Designing a minibinder against Swi5-dependent recombination DNA repair protein 1 homolog

The target is Swi5-dependent recombination DNA repair protein 1 homolog, from Ixodidae.

Target sequence: MESPTPEEKAPRSKDLLENDPALLQKAISNAQREVSRKEDILRQLNIVKSHRKKNQEEPITELIQQWRSAAQQAILDFQQHMAEPRPGLKDILANFQIEPSVIGYSEDDDCFV

Starting binder sequence: MSKLIEQIKSDPVIQSFIANGGSGEEDAEEIYKALKKYLPDIDPKELNLIIIALGIYSMLGEKEKAWEILEKFIKKLQ

Predicted structure:
Amino acid sequence: MESPTPEEKAPRSKDLLENDPALLQKAISNAQREVSRKEDILRQLNIVKSHRKKNQEEPITELIQQWRSAAQQAILDFQQHMAEPRPGLKDILANFQIEPSVIGYSEDDDCFV
Amino acid sequence: MSKLIEQIKSDPVIQSFIANGGSGEEDAEEIYKALKKYLPDIDPKELNLIIIALGIYSMLGEKEKAWEILEKFIKKLQ
Repeated sequence: MESPTPEEKAPRSKDLLENDPALLQKAISNAQREVSRKEDILRQLNIVKSHRKKNQEEPITELIQQWRSAAQQAILDFQQHMAEPRPGLKDILANFQIEPSVIGYSEDDDCFV
Repeated sequence: MSKLIEQIKSDPVIQSFIANGGSGEEDAEEIYKALKKYLPDIDPKELNLIIIALGIYSMLGEKEKAWEILEKFIKKLQ
């Protein structure tokens, strides 16, 4: 004959987990937290995917133009550093082995475009 | 200032290249690889233009302008 105490009955651990509302609520909360974590990861991946698509279509083109402008200005500043008579742009580009089409130099107009 | 710009400013290969005026102590491959880490989608010919621009301003003693150019481009990627 056994007379269990109401608050400290210690059945098998399986029964305790199934009958203890605090343990069940903890398990539910842990599962909800894991779902929220996975949803946050998916949301962050979608934001990154959308941001990269926009950058490829517009900011990369703008960045290439800014690169070329900075390189053109550097070549012009180098030319101004040289003693007179200063070398022409074509000669400077040849010295650095820069292809005219890459930097936007027009050989016909002898200027940057 | 973004975390990427802080990483670039503390990169020893990039610091040495800009400080030494592209004097040839760094292998061109080394500075290319160092910058590629921060500009992974850039066309190789365009990256070489940036290397030349940074080198020119470093040779001219305008090291602050070289850093300004590099920071300007990194900022646009954010």

Every structure and outcome here comes from computer predictions, with nothing measured.

Is predicted binding diminished in the K72E candidate? No, it is enhanced. The binder's Lys72 only grazes target Gln66, and Glu72 only grazes target Trp67, so direct contact explains little. The gain may come from a shift in pose, which brings binder Leu49 against target Trp67 and Arg68, and binder Ile52 against target Ala71, although binder Ile42 and Lys45 lose contacts. This candidate becomes the reference, the best design so far, on which the next is built and judged.

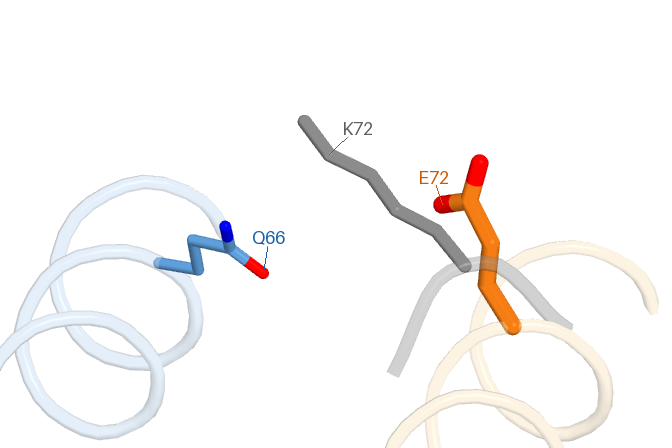
K72E near target Gln66, with the old side chain gray, the new one orange and target residues blue. Each close-up shows one of several predicted models, with close polar atoms joined by dashes; the text counts only contacts that most of the models share.

Does L49I help or harm modelled binding? It harms it greatly. Isoleucine meets the same target residues as leucine, Trp67, Arg68 and Val102, but the binder shifts, separating its Ile52 from target Ala71 and breaking its Lys76 hydrogen bond to target Gln66. Branching next to the backbone may fit this helical position poorly. Leucine stays.

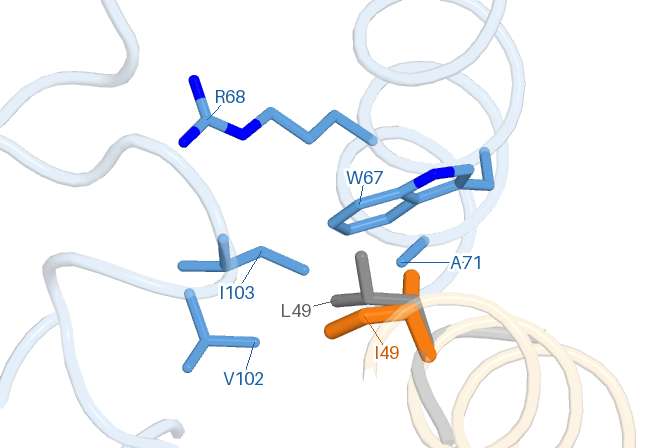
L49I by target Trp67, Arg68 and Val102, with the old binder superimposed on the new pose.

Is I50N something I'd regret ordering? Probably, since predicted binding gets far worse. The binder's Ile50 rests against target Trp67, whereas Asn50 finds no lasting contact and the binder sits differently. A small polar amide seems a poor substitute for hydrocarbon beside the tryptophan ring. The reference stands.

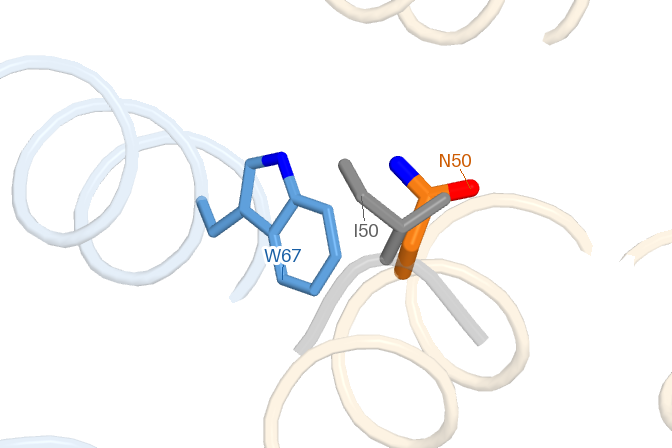
I50N beside target Trp67.

Is the candidate with Y57K and F73L expected to bind more poorly than the reference? Yes, far more poorly. In the reference, binder Tyr57 lies against target Ala74 and Asp77 and hydrogen bonds to the latter, while binder Phe73 meets target Trp67. With both rings gone, the binder cannot be placed reliably. The blame cannot be divided here, and neither replacement is kept.

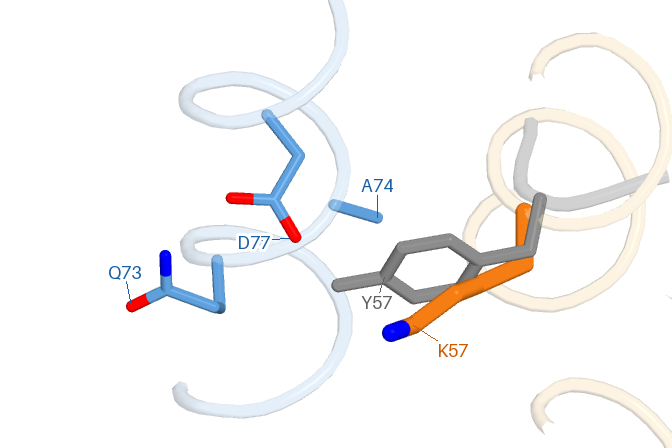
Y57K by target Gln73, Ala74 and Asp77, with the candidate superimposed on the earlier pose.

Does K76L diminish computed binding? Yes, it does. The binder's Lys76 touches target Gln66 and Trp67 and hydrogen bonds to that glutamine. Leucine touches target Leu63 and Gln66, but its side chain cannot form the bond, and binder Ile52 slips off target Ala71. Either loss could contribute, and lysine is retained.

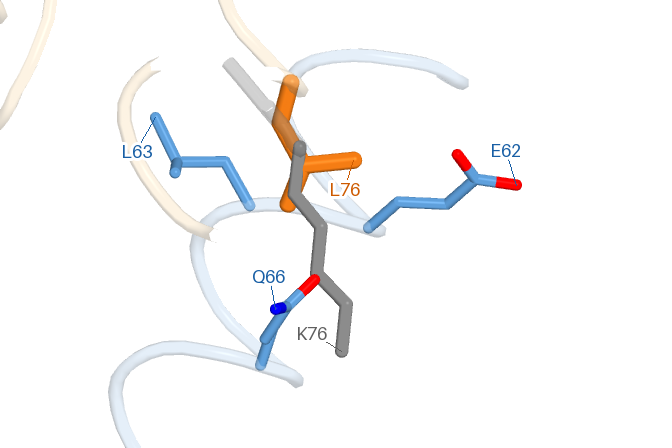
K76L by target Glu62, Leu63 and Gln66, with the old binder superimposed on the new pose.

Put plainly, does M59F help or harm predicted binding? It harms it. The binder's Met59 leans on target Phe96, while Phe59 meets target Glu34 and Phe78 instead. Binder Leu49 also leaves target Val102, and binder Ile52 leaves target Ala71. A rigid ring may not settle where flexible methionine does, so the reference is unchanged.

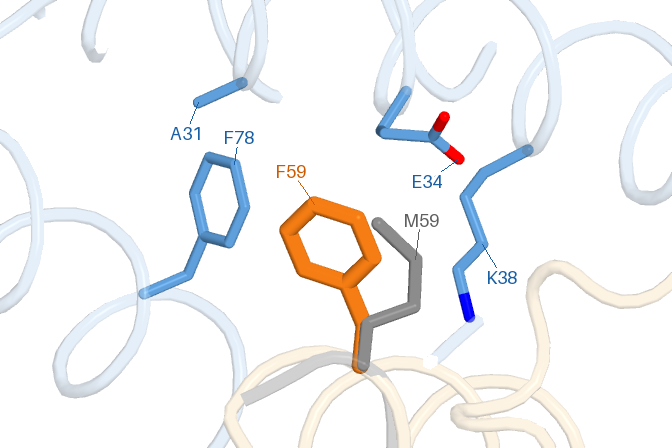
M59F by target Glu34 and Phe78, with the old binder superimposed on the new pose.

Would I regret ordering L49K together with Y57V? Probably, as modelled binding is much worse. No dependable pose emerges, so the new contacts are unknown. Lysine brings a charge where binder Leu49 met target Trp67, Arg68 and Val102, and valine removes the binder's ring and hydroxyl beside target Asp77. Either could be costly, and both are dropped.

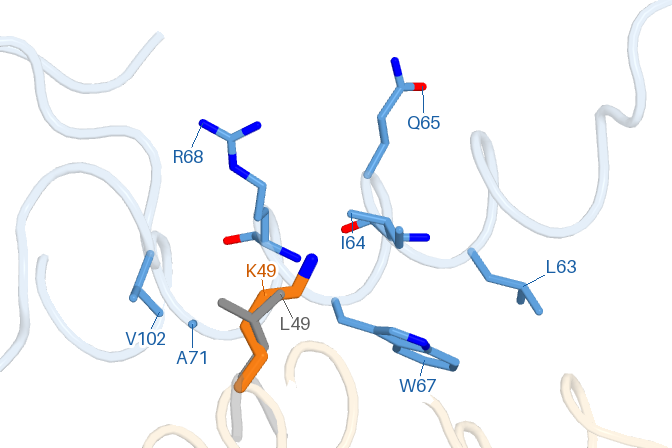
L49K by target Trp67, Arg68 and Val102, with the candidate superimposed on the earlier pose.

Is the L49Y candidate a poorer binder than the reference? No, it is predicted to be a better one. Tyrosine keeps leucine's contacts with target Trp67, Arg68 and Val102, adds target Ile64, Ala71 and Ile103, and hydrogen bonds to the target backbone at Val102. Its ring probably fills this largely nonpolar site more fully while its hydroxyl finds a polar partner. L49Y joins the reference.

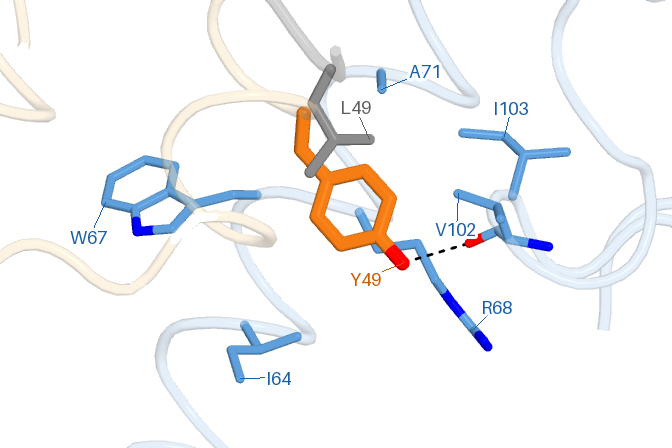
L49Y among target Ile64, Trp67, Arg68, Ala71, Val102 and Ile103.

Is predicted binding diminished by Y57K alone? Yes, severely. The binder's Tyr57 covers target Ala74 and hydrogen bonds to target Asp77, but with lysine there is no trustworthy placement. Although lysine could in principle pair with aspartate, an opposite charge apparently cannot stand in for the ring. Tyrosine stays.

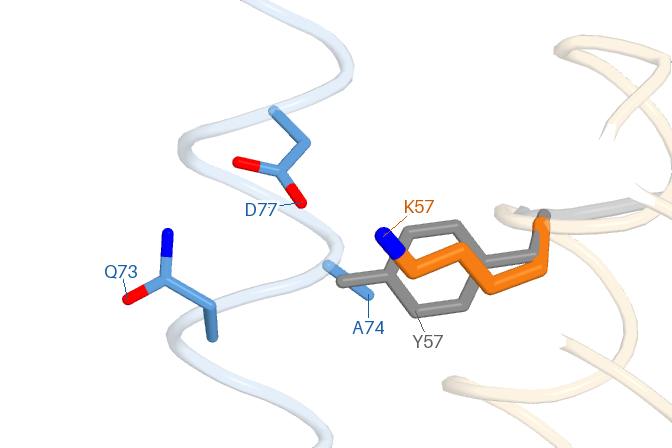
Y57K near target Gln73, Ala74 and Asp77, with the candidate overlaid on the earlier pose.

Do I52Q and K76R together help or harm? They do great harm to computed binding. Binder Ile52 touches target Ala71 and Ile98, and glutamine keeps only the latter. Binder Arg76 retains lysine's contact with target Trp67 but loses the hydrogen bond to target Gln66. An amide may suit the nonpolar patch poorly, though the two effects cannot be separated. Neither replacement is kept.

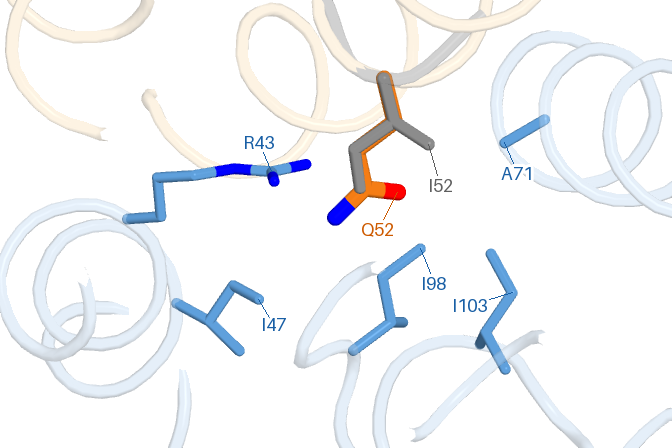
I52Q by target Ala71, Ile98 and Ile103, with the old binder overlaid on the new pose.

Is Y57Q a replacement I'd regret ordering? Probably, because expected binding falls steeply. Glutamine still touches target Ala74 and Asp77 and keeps the hydrogen bond, which suggests that tyrosine's broad, rigid ring matters too. The shifted pose also brings target Glu58 near both a like charge, binder Asp43, and a salt bridge partner, binder Lys45. The reference holds.

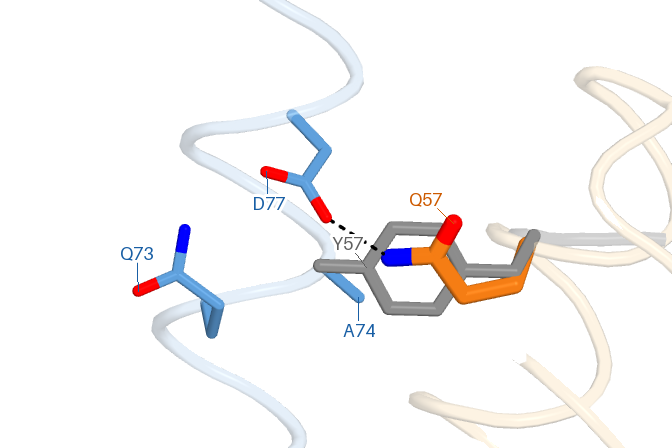
Y57Q by target Gln73, Ala74 and Asp77, with the old binder overlaid on the new pose.

Is the E72Y candidate predicted to be a poorer binder than the reference? Yes, far poorer. The binder's Glu72 merely brushes target Trp67, and Tyr72 merely brushes target Gln66. The damage may be indirect, since the binder moves and its Lys76 loses both the hydrogen bond to target Gln66 and contact with target Trp67. Glutamate remains.

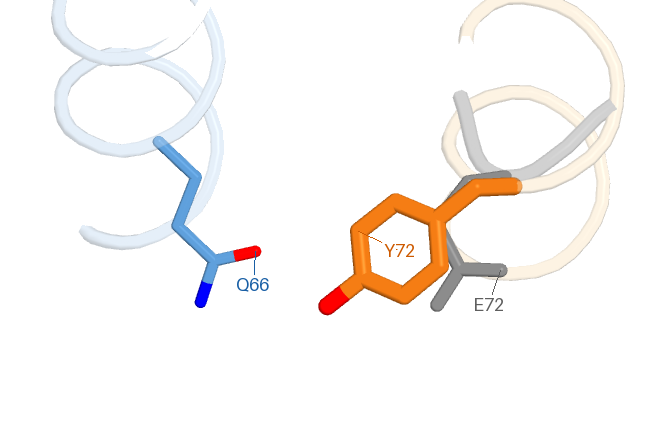
E72Y near target Gln66, with the old binder overlaid on the new pose.

Is modelled binding diminished in the L77V candidate? No, it is enhanced. The binder's Leu77 has no consistent target contact, whereas Val77 reaches target Trp67, and binder Lys45 now meets target Ile64. The shorter side chain may let the end of the helix settle against the tryptophan. L77V is carried forward.

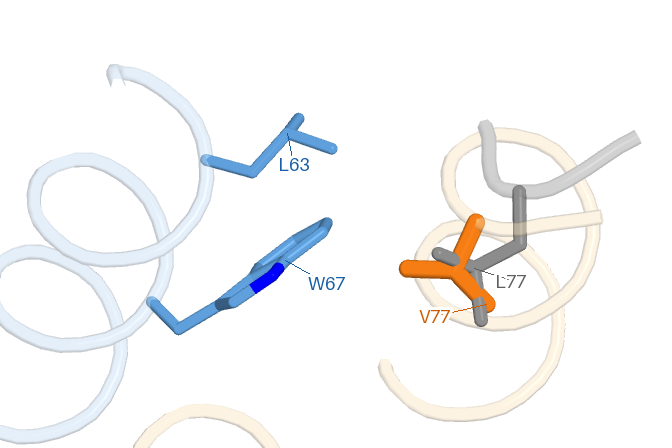
L77V by target Leu63 and Trp67, with the old binder overlaid on the new pose.

Does pairing E46L with L60M help or harm predicted binding? It helps. Binder Leu46 gives up glutamate's hydrogen bond to target Trp67, still touches target Ile64 and Trp67, and adds target Leu63, a plausible match for this greasy surface. Binder Met60 meets target Asp77, Phe78 and His81, just as leucine did. Binder Ile69 and Glu72 also settle onto target Trp67 as binder Lys76 leaves it. Neither replacement can claim the gain alone, and both enter the reference.

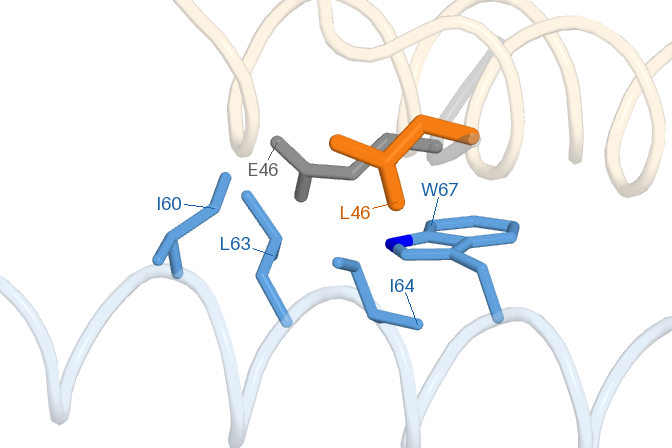
E46L among target Ile60, Leu63, Ile64 and Trp67.

Would I regret ordering E25K? Not really, as computed binding is about the same. The binder's Glu25 has no stable target contact and Lys25 only skims target Gln97, so the charge reversal probably lies too far out to matter. It is not adopted.

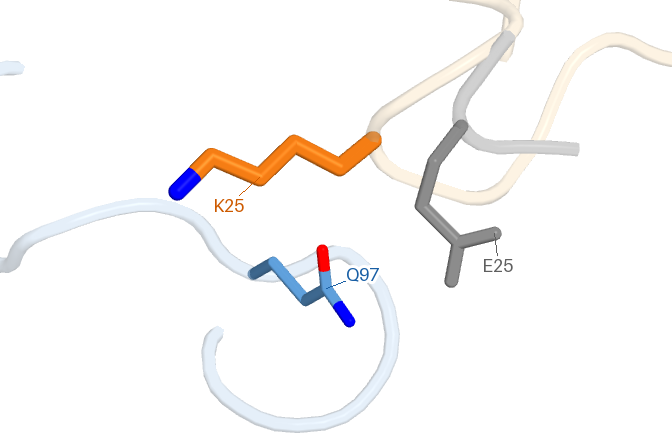
E25K near target Gln97.

Is the M60P candidate a poorer binder than the reference? Yes, it is predicted to be poorer. The binder's Met60 lies against target Asp77, Phe78 and His81, and proline holds none of these contacts. Proline also lacks a backbone amide hydrogen and may disturb the helix. Methionine stays.

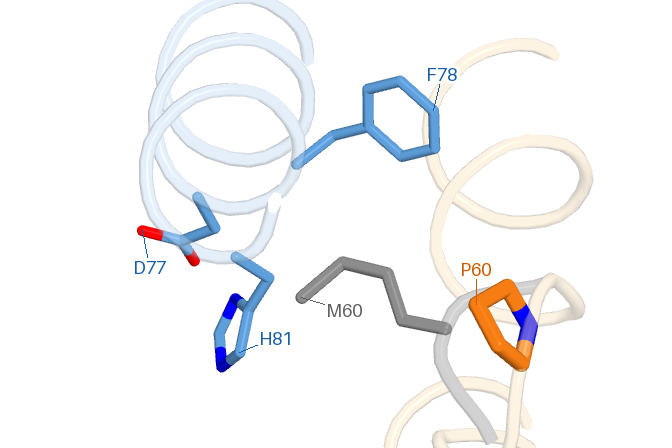
M60P by target Asp77, Phe78 and His81.

Does F73I diminish expected binding? Yes, greatly. Both the binder's Phe73 and its replacement touch target Trp67, so a lost partner does not explain the drop. An aromatic ring may fit against tryptophan better than a branched side chain does. The reference keeps phenylalanine.

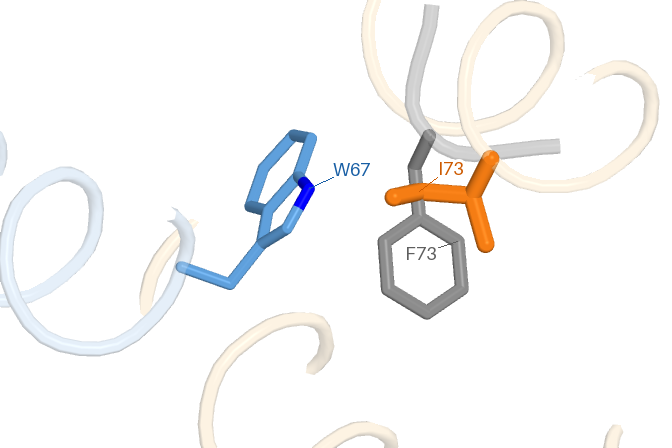
F73I beside target Trp67.

Do I50R and I56V together help or harm modelled binding? They harm it badly. Binder Arg50 still touches target Trp67 but brings a charge to a nonpolar contact. Binder Val56 keeps target Ala74, Phe78 and Phe96 but falls short of target Ile75, which isoleucine reached. Either change could be responsible, and neither is kept.

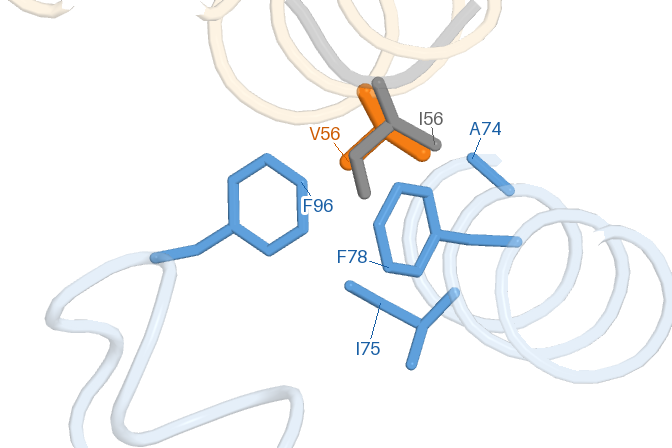
I56V among target Ala74, Ile75, Phe78 and Phe96.

The best design overall carries E46L, L49Y, L60M, K72E and L77V. It is predicted to bind far better than the starting design, and its interface is modelled with confidence.

Final binder sequence: MSKLIEQIKSDPVIQSFIANGGSGEEDAEEIYKALKKYLPDIDPKLLNYIIIALGIYSMMGEKEKAWEILEEFIKKVQ

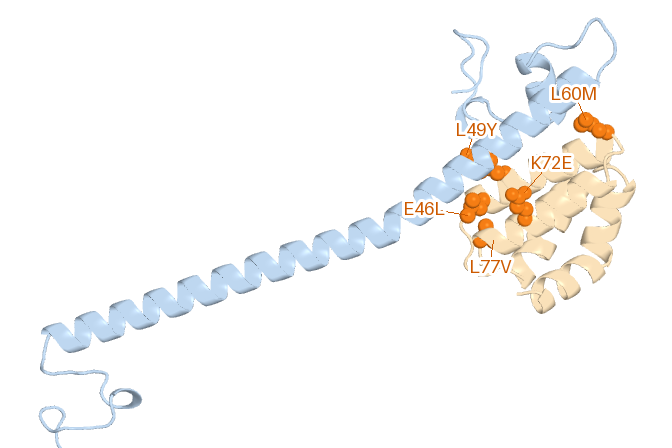
The whole final complex, with the target pale blue, the binder pale orange and side chains that differ from the start as orange spheres.

The predictions favor a binder that surrounds target Trp67 with mostly nonpolar side chains: leucine at binder position 46, isoleucine at 50 and 69, and phenylalanine at 73. They favor tyrosine at binder position 49, reaching the target backbone at Val102, and at 57, covering target Ala74 and bonding to target Asp77. Along the same helix, binder Ile52, Ile56, Met59 and Met60 supply hydrophobic contact to the target surface around Ala71, Phe78, Phe96 and Ile98. Binder Glu72 and Val77 are also preferred, perhaps through their effect on the pose.

The predictions disfavor polar or charged replacements in the binder's nonpolar contact patch, loss of its rings at 57 and 73, new rings at 59 or 72, isoleucine at 49, proline at 60 and leucine at 76. Shape appears to matter as well as chemistry, since a side chain can touch the same target residues and still give much weaker predicted binding.